# Nanobody edits against an archaeal NFACT RNA-binding domain-containing protein

The target is an NFACT RNA-binding domain-containing protein from Archaea.

Target sequence: MKFREILTDRGTIIFAGRNARNNEELVKQARKEEEVFHTDAPGSPFVNIKGKVCREDLKKAAIFCAAYSKDWKKNKSDIVVHRFKGKDIYKDTGMKIGTFGVKKLKSIKVKKKDIQEFLKRWEVI

Starting nanobody, numbered sequentially along the chain: EVQLVESGGGLVQPGGSLRLSCAASGFTLSEYVMSWVRQAPGKGLEWIGRISIAGFTKYNPSLKSLVTISRDNSKNTLYLQMNSLRAEDTATYYCARLDAILGDEPLNDLAGLKYWGQGTTVTVSS

Backbone model:
């Protein structure tokens, strides 16, 4: 199953998982120094920026993550998104498919308007 | 090497207030989600609340009106302010460092607690 994907204006590829099994595949292929995103609330894609990042890529990836989350579908409001590195993700025995531990993360608040603008502008396949 | 040391417990009157401290060493407190939990005598663990890396707090709904979690990053210290204390708030209070657990289902609020302090005892009595 292919990831959701966007290509930024700068040529940066950003992947998003489609479901729990696809999130497993996304996390498995994320490199140790690459950025990964997930909403604070359950039911989020994991999102991965491939390669080196700029500030604009970080913002876009966080919005991408929020736009396809259950939190957005239910609430249509500002969404808290976590940002972390591939190296900080782990999987303990007994964690369900699509569930991971994250040792160290930062949080970003994604504004409702930015999510709405993203969904109008971008066709995500 | 990773240590959490709670302090500020003691005897307090019903209706009183108390501020607990949790001094962290061996890690930078602001880089982790931190929680407070408590255990009343003869009871199980009860989650009080947490503070995210960004400073957002979430509380146990049954305790929300009584507690406030804060931190001072310059002192690497977590705080729990408790107000309007009742006899039922008598417990050993612990701070803990969480890893985030991210996925499709909410986990219980005690999940991911890997490092705990030894606790500080609060007794609410006339």

Nothing here is measured: the structures and the effects on binding are all computed predictions.

## CDR3 against the target's strands and loops

Trial 1. Binder Leu102 rests against target His38, His82, Phe84 and Val102, and its backbone hydrogen-bonds to that of target Phe100. How would you describe the impact of Leu102→Tyr on binding?

Result: Negative, according to the prediction. The variant cannot be placed reliably on the target, so its contacts are unknown. Tyrosine's long ring and polar hydroxyl may fit poorly in the largely nonpolar pocket that holds leucine. The starting sequence remains the working design, the best so far and the basis for the next edit.

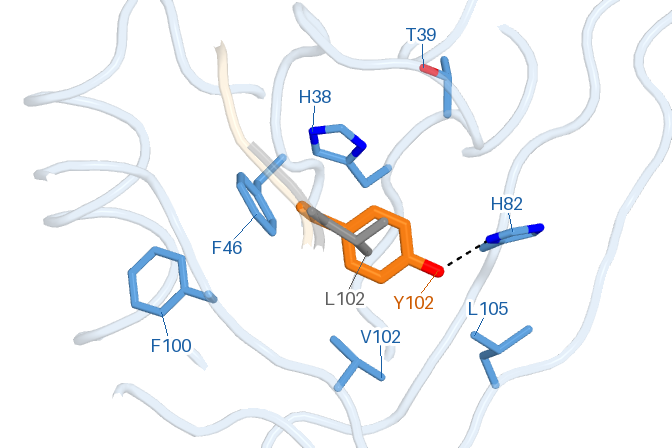
Leu102→Tyr, with the old side chain in gray, the new one in orange, and target residues including His38, His82, Phe100 and Val102 in blue. These views use one predicted model apiece and draw its polar contacts as dashes; some don't hold up in repeat predictions, and the text doesn't count them.

Trial 2. Binder Pro106 lies against Pro42 in a target loop. Can you tell whether Pro106→Leu affects binding?

Result: It doesn't appear to, as predicted binding is about the same. Leucine also meets target Pro42, which suggests that this contact does not depend on proline's rigid ring. The working design keeps Pro106.

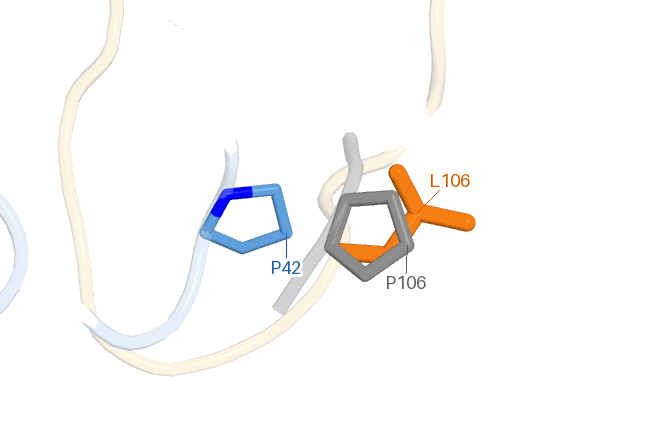
Pro106→Leu beside target Pro42.

## Around target Leu105 and Ser107

Trial 3. Binder Ile53, in CDR2, touches target Leu105. Assume Ile53→Asp is introduced. Is binding predicted to drop?

Result: No, it is predicted to rise. Asp53 lies along target Leu105, Lys106 and Ser107, and hydrogen-bonds to the serine's backbone and side chain. Elsewhere, binder Tyr32 meets target Lys104, binder Phe56 meets target Ser107, and binder Arg50 forms a salt bridge with target Asp40. The new hydrogen bonds may help, or removing a bulky, branched side chain may let the binder settle more closely. Asp53 enters the working design.

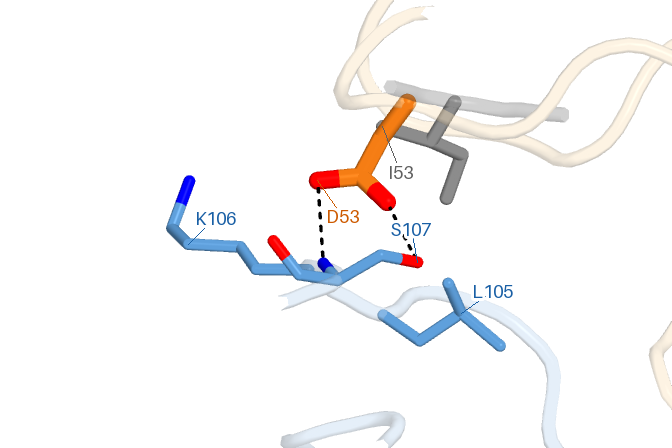
Ile53→Asp with target Leu105, Lys106 and Ser107.

Trial 4. Binder Val33, in CDR1, also contacts target Leu105. Suppose Val33→Ile is introduced. What happens to binding?

Result: It is expected to improve. Ile33 has the same partner, so no new contact explains the gain. Its extra carbon may fill the space beside the target leucine more completely. The edit is carried forward.

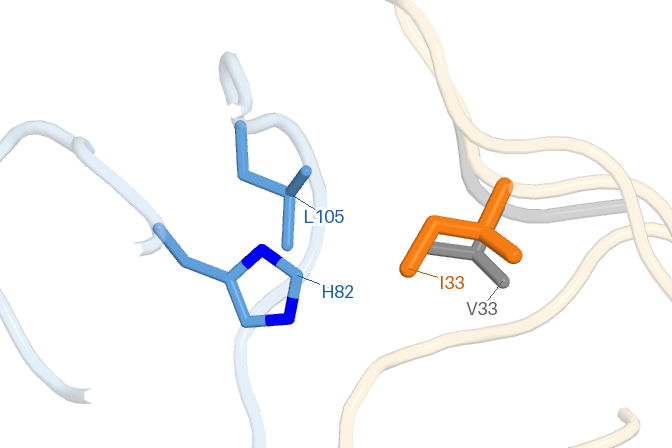
Val33→Ile with target His82 and Leu105.

Trial 5. Binder Asp53 touches the target from Leu105 to Ser107 and hydrogen-bonds to that serine. With Ile33 now in the binder, is Asp53→Ile expected to enhance or reduce affinity?

Result: It is expected to reduce affinity sharply. Isoleucine touches target Leu105 and Lys106 but loses Ser107, and binder Tyr32 comes away from target Lys103. As in trial 3, a bulky hydrocarbon seems ill suited to this partly polar spot and may disturb the seating of the neighboring loop. The edit is not kept.

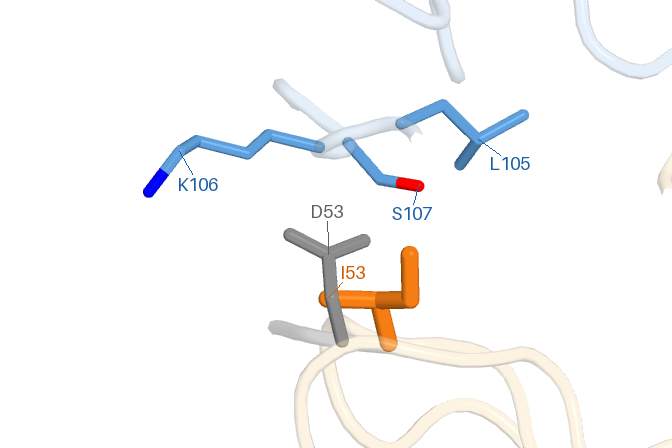
Asp53→Ile with target Leu105, Lys106 and Ser107.

Trial 6. Binder Ala100, in CDR3, shares a backbone hydrogen bond with target Val102. How does Ala100→Val change binding?

Result: It boosts predicted binding. Val100 keeps the hydrogen bond and reaches target Leu105, while binder Glu105 settles against target Lys96. Binder Glu31 loses its salt bridge to target Lys104, and binder Leu102 loses touch with target His82. The added nonpolar contact with the target leucine probably helps outweigh these losses. Val100 joins the working design.

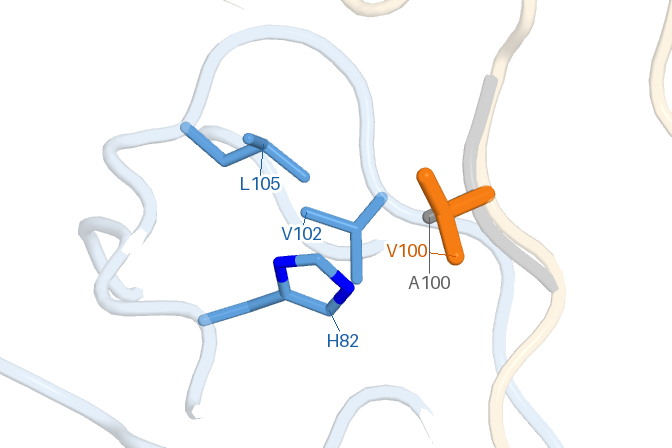
Ala100→Val with target His82, Val102 and Leu105.

Trial 7. Binder Ala54, in CDR2, sits against target Ser107. What impact would you expect Ala54→Gly to have on binding?

Result: The predicted impact is negative. Glycine only grazes the serine, and binder Glu105 no longer lies snugly against target Lys96. Alanine's methyl group likely supplies useful contact, and it may also restrain the loop. Ala54 stays.

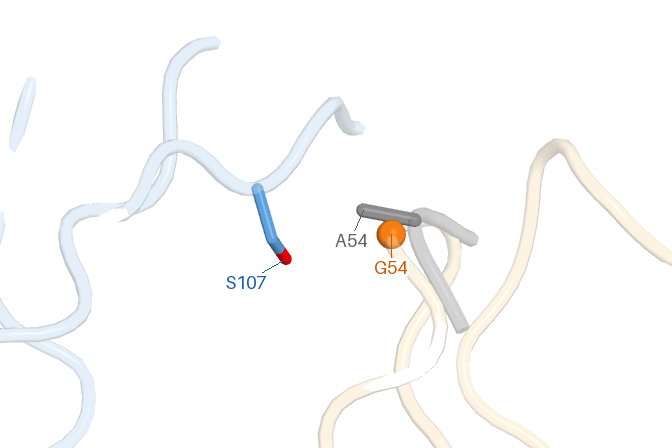
Ala54→Gly beside target Ser107.

Trial 8. Binder Asp53 still contacts target Leu105, Lys106 and Ser107, with hydrogen bonds to the serine. Does Asp53→Gly affect how the nanobody binds?

Result: It seems to, as modelled binding improves. Gly53 has no lasting contact with the target, but binder Glu31 regains its salt bridge with target Lys104, and binder Phe56 reaches target Ile108.

Aspartate's hydrogen bonds are therefore dispensable in these predictions. With glycine ahead of aspartate, and aspartate ahead of isoleucine, a plausible reading is that less bulk or more backbone freedom here lets other residues fit better. Gly53 replaces Asp53 in the working design.

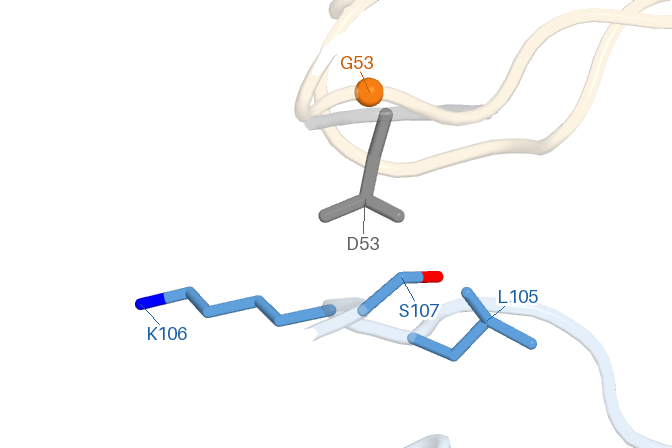
Asp53→Gly with target Leu105, Lys106 and Ser107.

Trial 9. Binder Ser52, in CDR2, only brushes target Ser107. Assuming Ser52→Asp is made, is binding predicted to fall?

Result: Yes, it is predicted to fall. Asp52 makes fuller contact with that serine, but binder Phe56 loses target Ile108. The larger, charged side chain may shift the loop, gaining local contact at a neighbor's expense. Ser52 is retained.

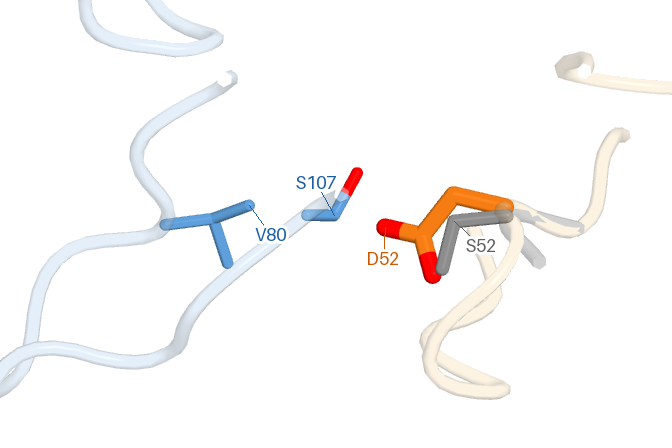
Ser52→Asp with target Val80 and Ser107.

## Along the CDR3 loop

Trial 10. The backbone of binder Gly103 hydrogen-bonds to that of target Gly43. Suppose the binder carries Gly103→Val. What becomes of its binding?

Result: It is predicted to weaken greatly. No dependable bound arrangement emerges, so there are no new contacts to interpret. A branched side chain may crowd the close approach of the backbones, or prevent a loop shape that glycine adopts easily. The working design keeps Gly103.

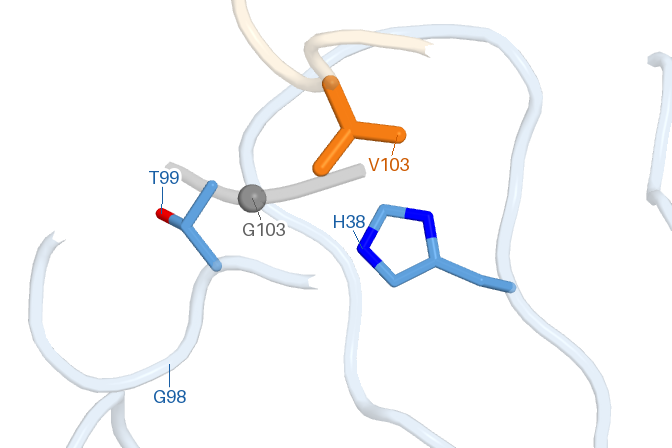
Gly103→Val laid onto the earlier design's pose, with target His38, Gly98 and Thr99.

Trial 11. Binder Leu98, at the start of CDR3, makes no consistent contact with the target. Is Leu98→Gly expected to be affinity-enhancing or affinity-reducing?

Result: It is expected to be strongly reducing. Gly98 likewise has no regular target partner, and binder Asp99 even gains contact with target Val102, so the contacts do not explain the loss. Leucine may brace CDR3 from within the nanobody, where glycine would leave a gap and a looser loop. Leu98 stays.

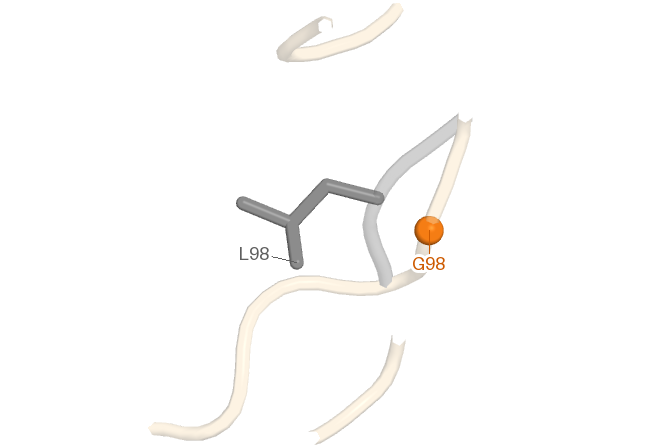
Leu98→Gly, with no target residue near enough to be drawn.

## CDR1 and the start of CDR2

Trial 12. Binder Tyr32, in CDR1, leans on target Lys103 and Lys104. Briefly, how does Tyr32→Phe change binding?

Result: It leaves predicted binding about as it is. Phe32 touches the same lysines, suggesting that the ring provides the contact and the hydroxyl adds little. The working design keeps Tyr32.

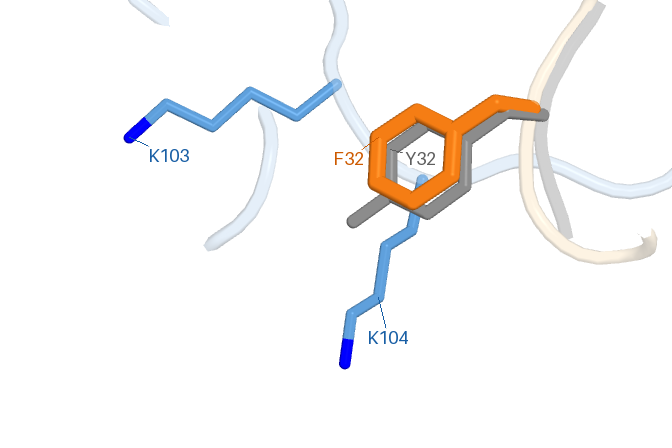
Tyr32→Phe with target Lys103 and Lys104.

Trial 13. Binder Arg50, in CDR2, forms a salt bridge with target Asp40. How would you describe the effect of Arg50→His on binding?

Result: Strongly negative, by prediction. The salt bridge disappears, and His50 finds no stable partner on the target. Histidine is shorter than arginine and mostly uncharged at neutral pH, so it probably lacks both the reach and the charge to pair with the aspartate. Arg50 is retained.

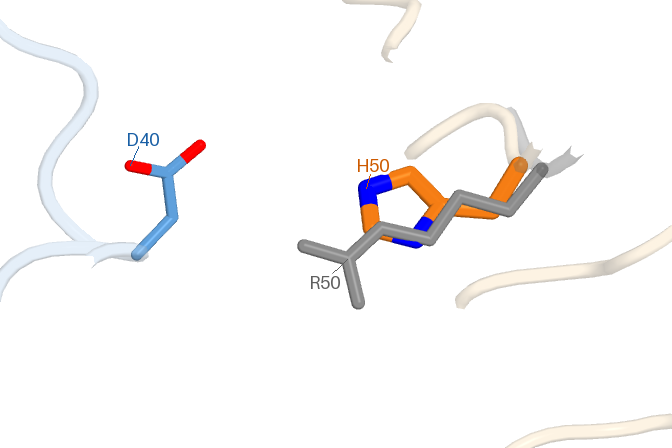
Arg50→His beside target Asp40.

Trial 14. Binder Ile33, in CDR1, rests on target Leu105. Can you tell whether Ile33→Trp alters binding?

Result: It appears to, as computed binding weakens greatly. Trp33 keeps target Leu105, adds target His82 and hydrogen-bonds to target Ser107, while binder Leu102 also regains that histidine. These added contacts do not account for the outcome. Since isoleucine outperforms both valine and tryptophan, the site may have room for one extra carbon but accept a large double ring only with strain. Ile33 stays.

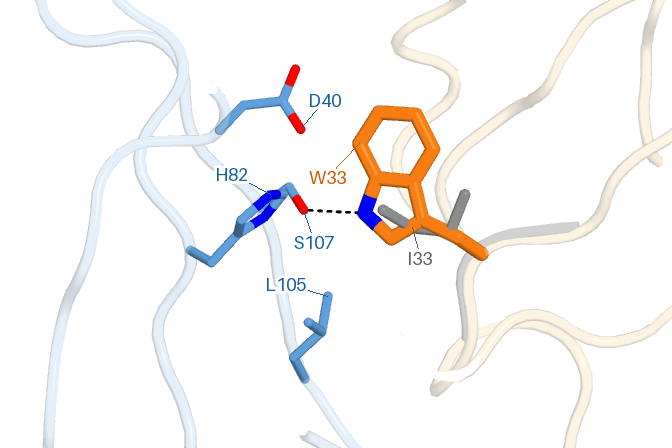
Ile33→Trp with target Asp40, His82, Leu105 and Ser107.

## The middle of CDR3

Trial 15. Binder Leu102 now nestles among target His38, Phe84 and Val102, with its backbone bonded to that of target Phe100. Assume Leu102→Ile is introduced. Is binding predicted to decline?

Result: Yes, a steep decline is predicted. Ile102 keeps all these interactions and adds target Phe46, so lost contacts are not the cause. Isoleucine is the same size as leucine but branches closer to the backbone. Together with the tyrosine result, this suggests a pocket that is selective for leucine's shape. Leu102 is kept.

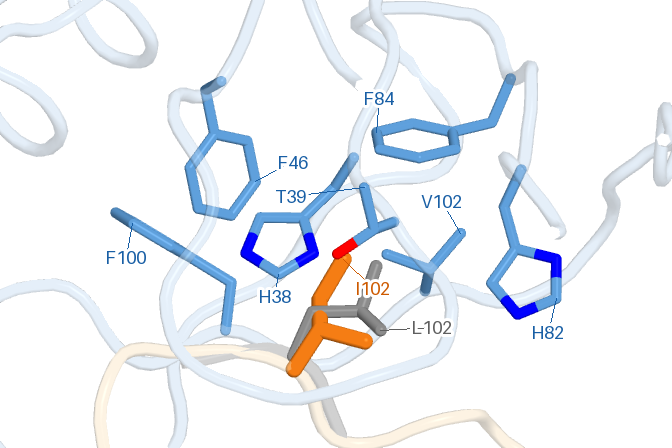
Leu102→Ile among target residues including His38, Phe46, Phe84, Phe100 and Val102.

Trial 16. Binder Asp104 makes only glancing contact with target Ala20, Pro42, Gly43, Ser44 and Thr99. Suppose Asp104→Arg is introduced. What happens to binding?

Result: It is expected to weaken. Arg104 skims target Ala20, Pro42, Gly43, Gly98 and Thr99, and such faint contacts offer no clear explanation. Reversing the charge may be unfavorable near a target rich in lysine and arginine. The working design keeps Asp104.

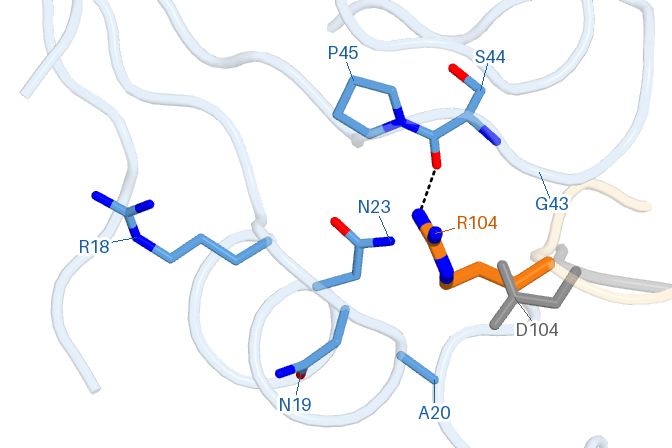
Asp104→Arg near target residues including Arg18, Ala20, Gly43 and Ser44.

## The whole interface

The best design in the series is the working design from trial 8, which differs from the start by Val33→Ile/Ile53→Gly/Ala100→Val. It is predicted to bind far better than the start, and its interface is modelled with confidence.

Final sequence: EVQLVESGGGLVQPGGSLRLSCAASGFTLSEYIMSWVRQAPGKGLEWIGRISGAGFTKYNPSLKSLVTISRDNSKNTLYLQMNSLRAEDTATYYCARLDVILGDEPLNDLAGLKYWGQGTTVTVSS

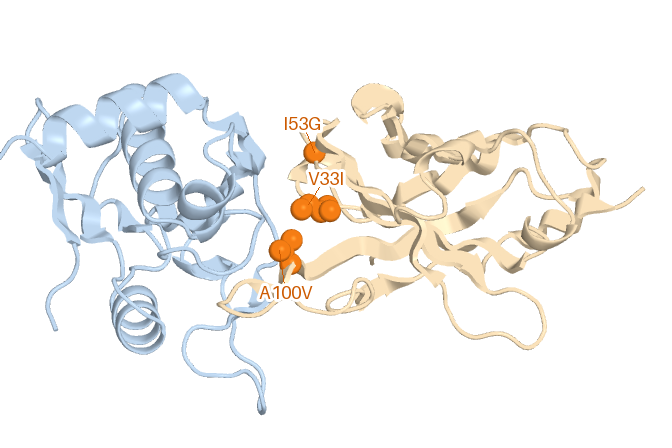
The final complex, with the target in pale blue, the binder in pale orange, and the side chains that differ from the start as orange spheres.

The predictions favor a CDR3 whose backbone pairs with the target's: binder Val100 with target Val102, binder Leu102 with target Phe100, and binder Gly103 with target Gly43. Within that loop, they prefer leucine at 102, glycine at 103, aspartate over arginine at 104, and leucine at 98, possibly as internal support.

Around target Leu105, they favor medium-sized nonpolar side chains, with isoleucine at binder position 33 and valine at 100. Beside target Ser107, they favor small binder residues: serine at 52, glycine at 53 and alanine at 54. In that arrangement, binder Phe56 lies across target Val80, Ser107, Ile108 and Lys109.

Among the polar contacts, the preference for binder Arg50 opposite target Asp40 is strong. Binder Glu31, Glu105 and Lys114 form salt bridges with target Lys104, Lys96 and Asp92, respectively, and binder Asp99 hydrogen-bonds to target Tyr90, though no trial edits these positions. Phenylalanine at binder position 32 and leucine at 106 are tolerated without predicted gain.

The predictions argue against large aromatic residues at binder positions 33 and 102, branching near the backbone at 53, 102 and 103, aspartate at 52, histidine at 50, and glycine at 54 or 98. They favor side chains whose size and shape suit each site, even when an alternative touches more of the target.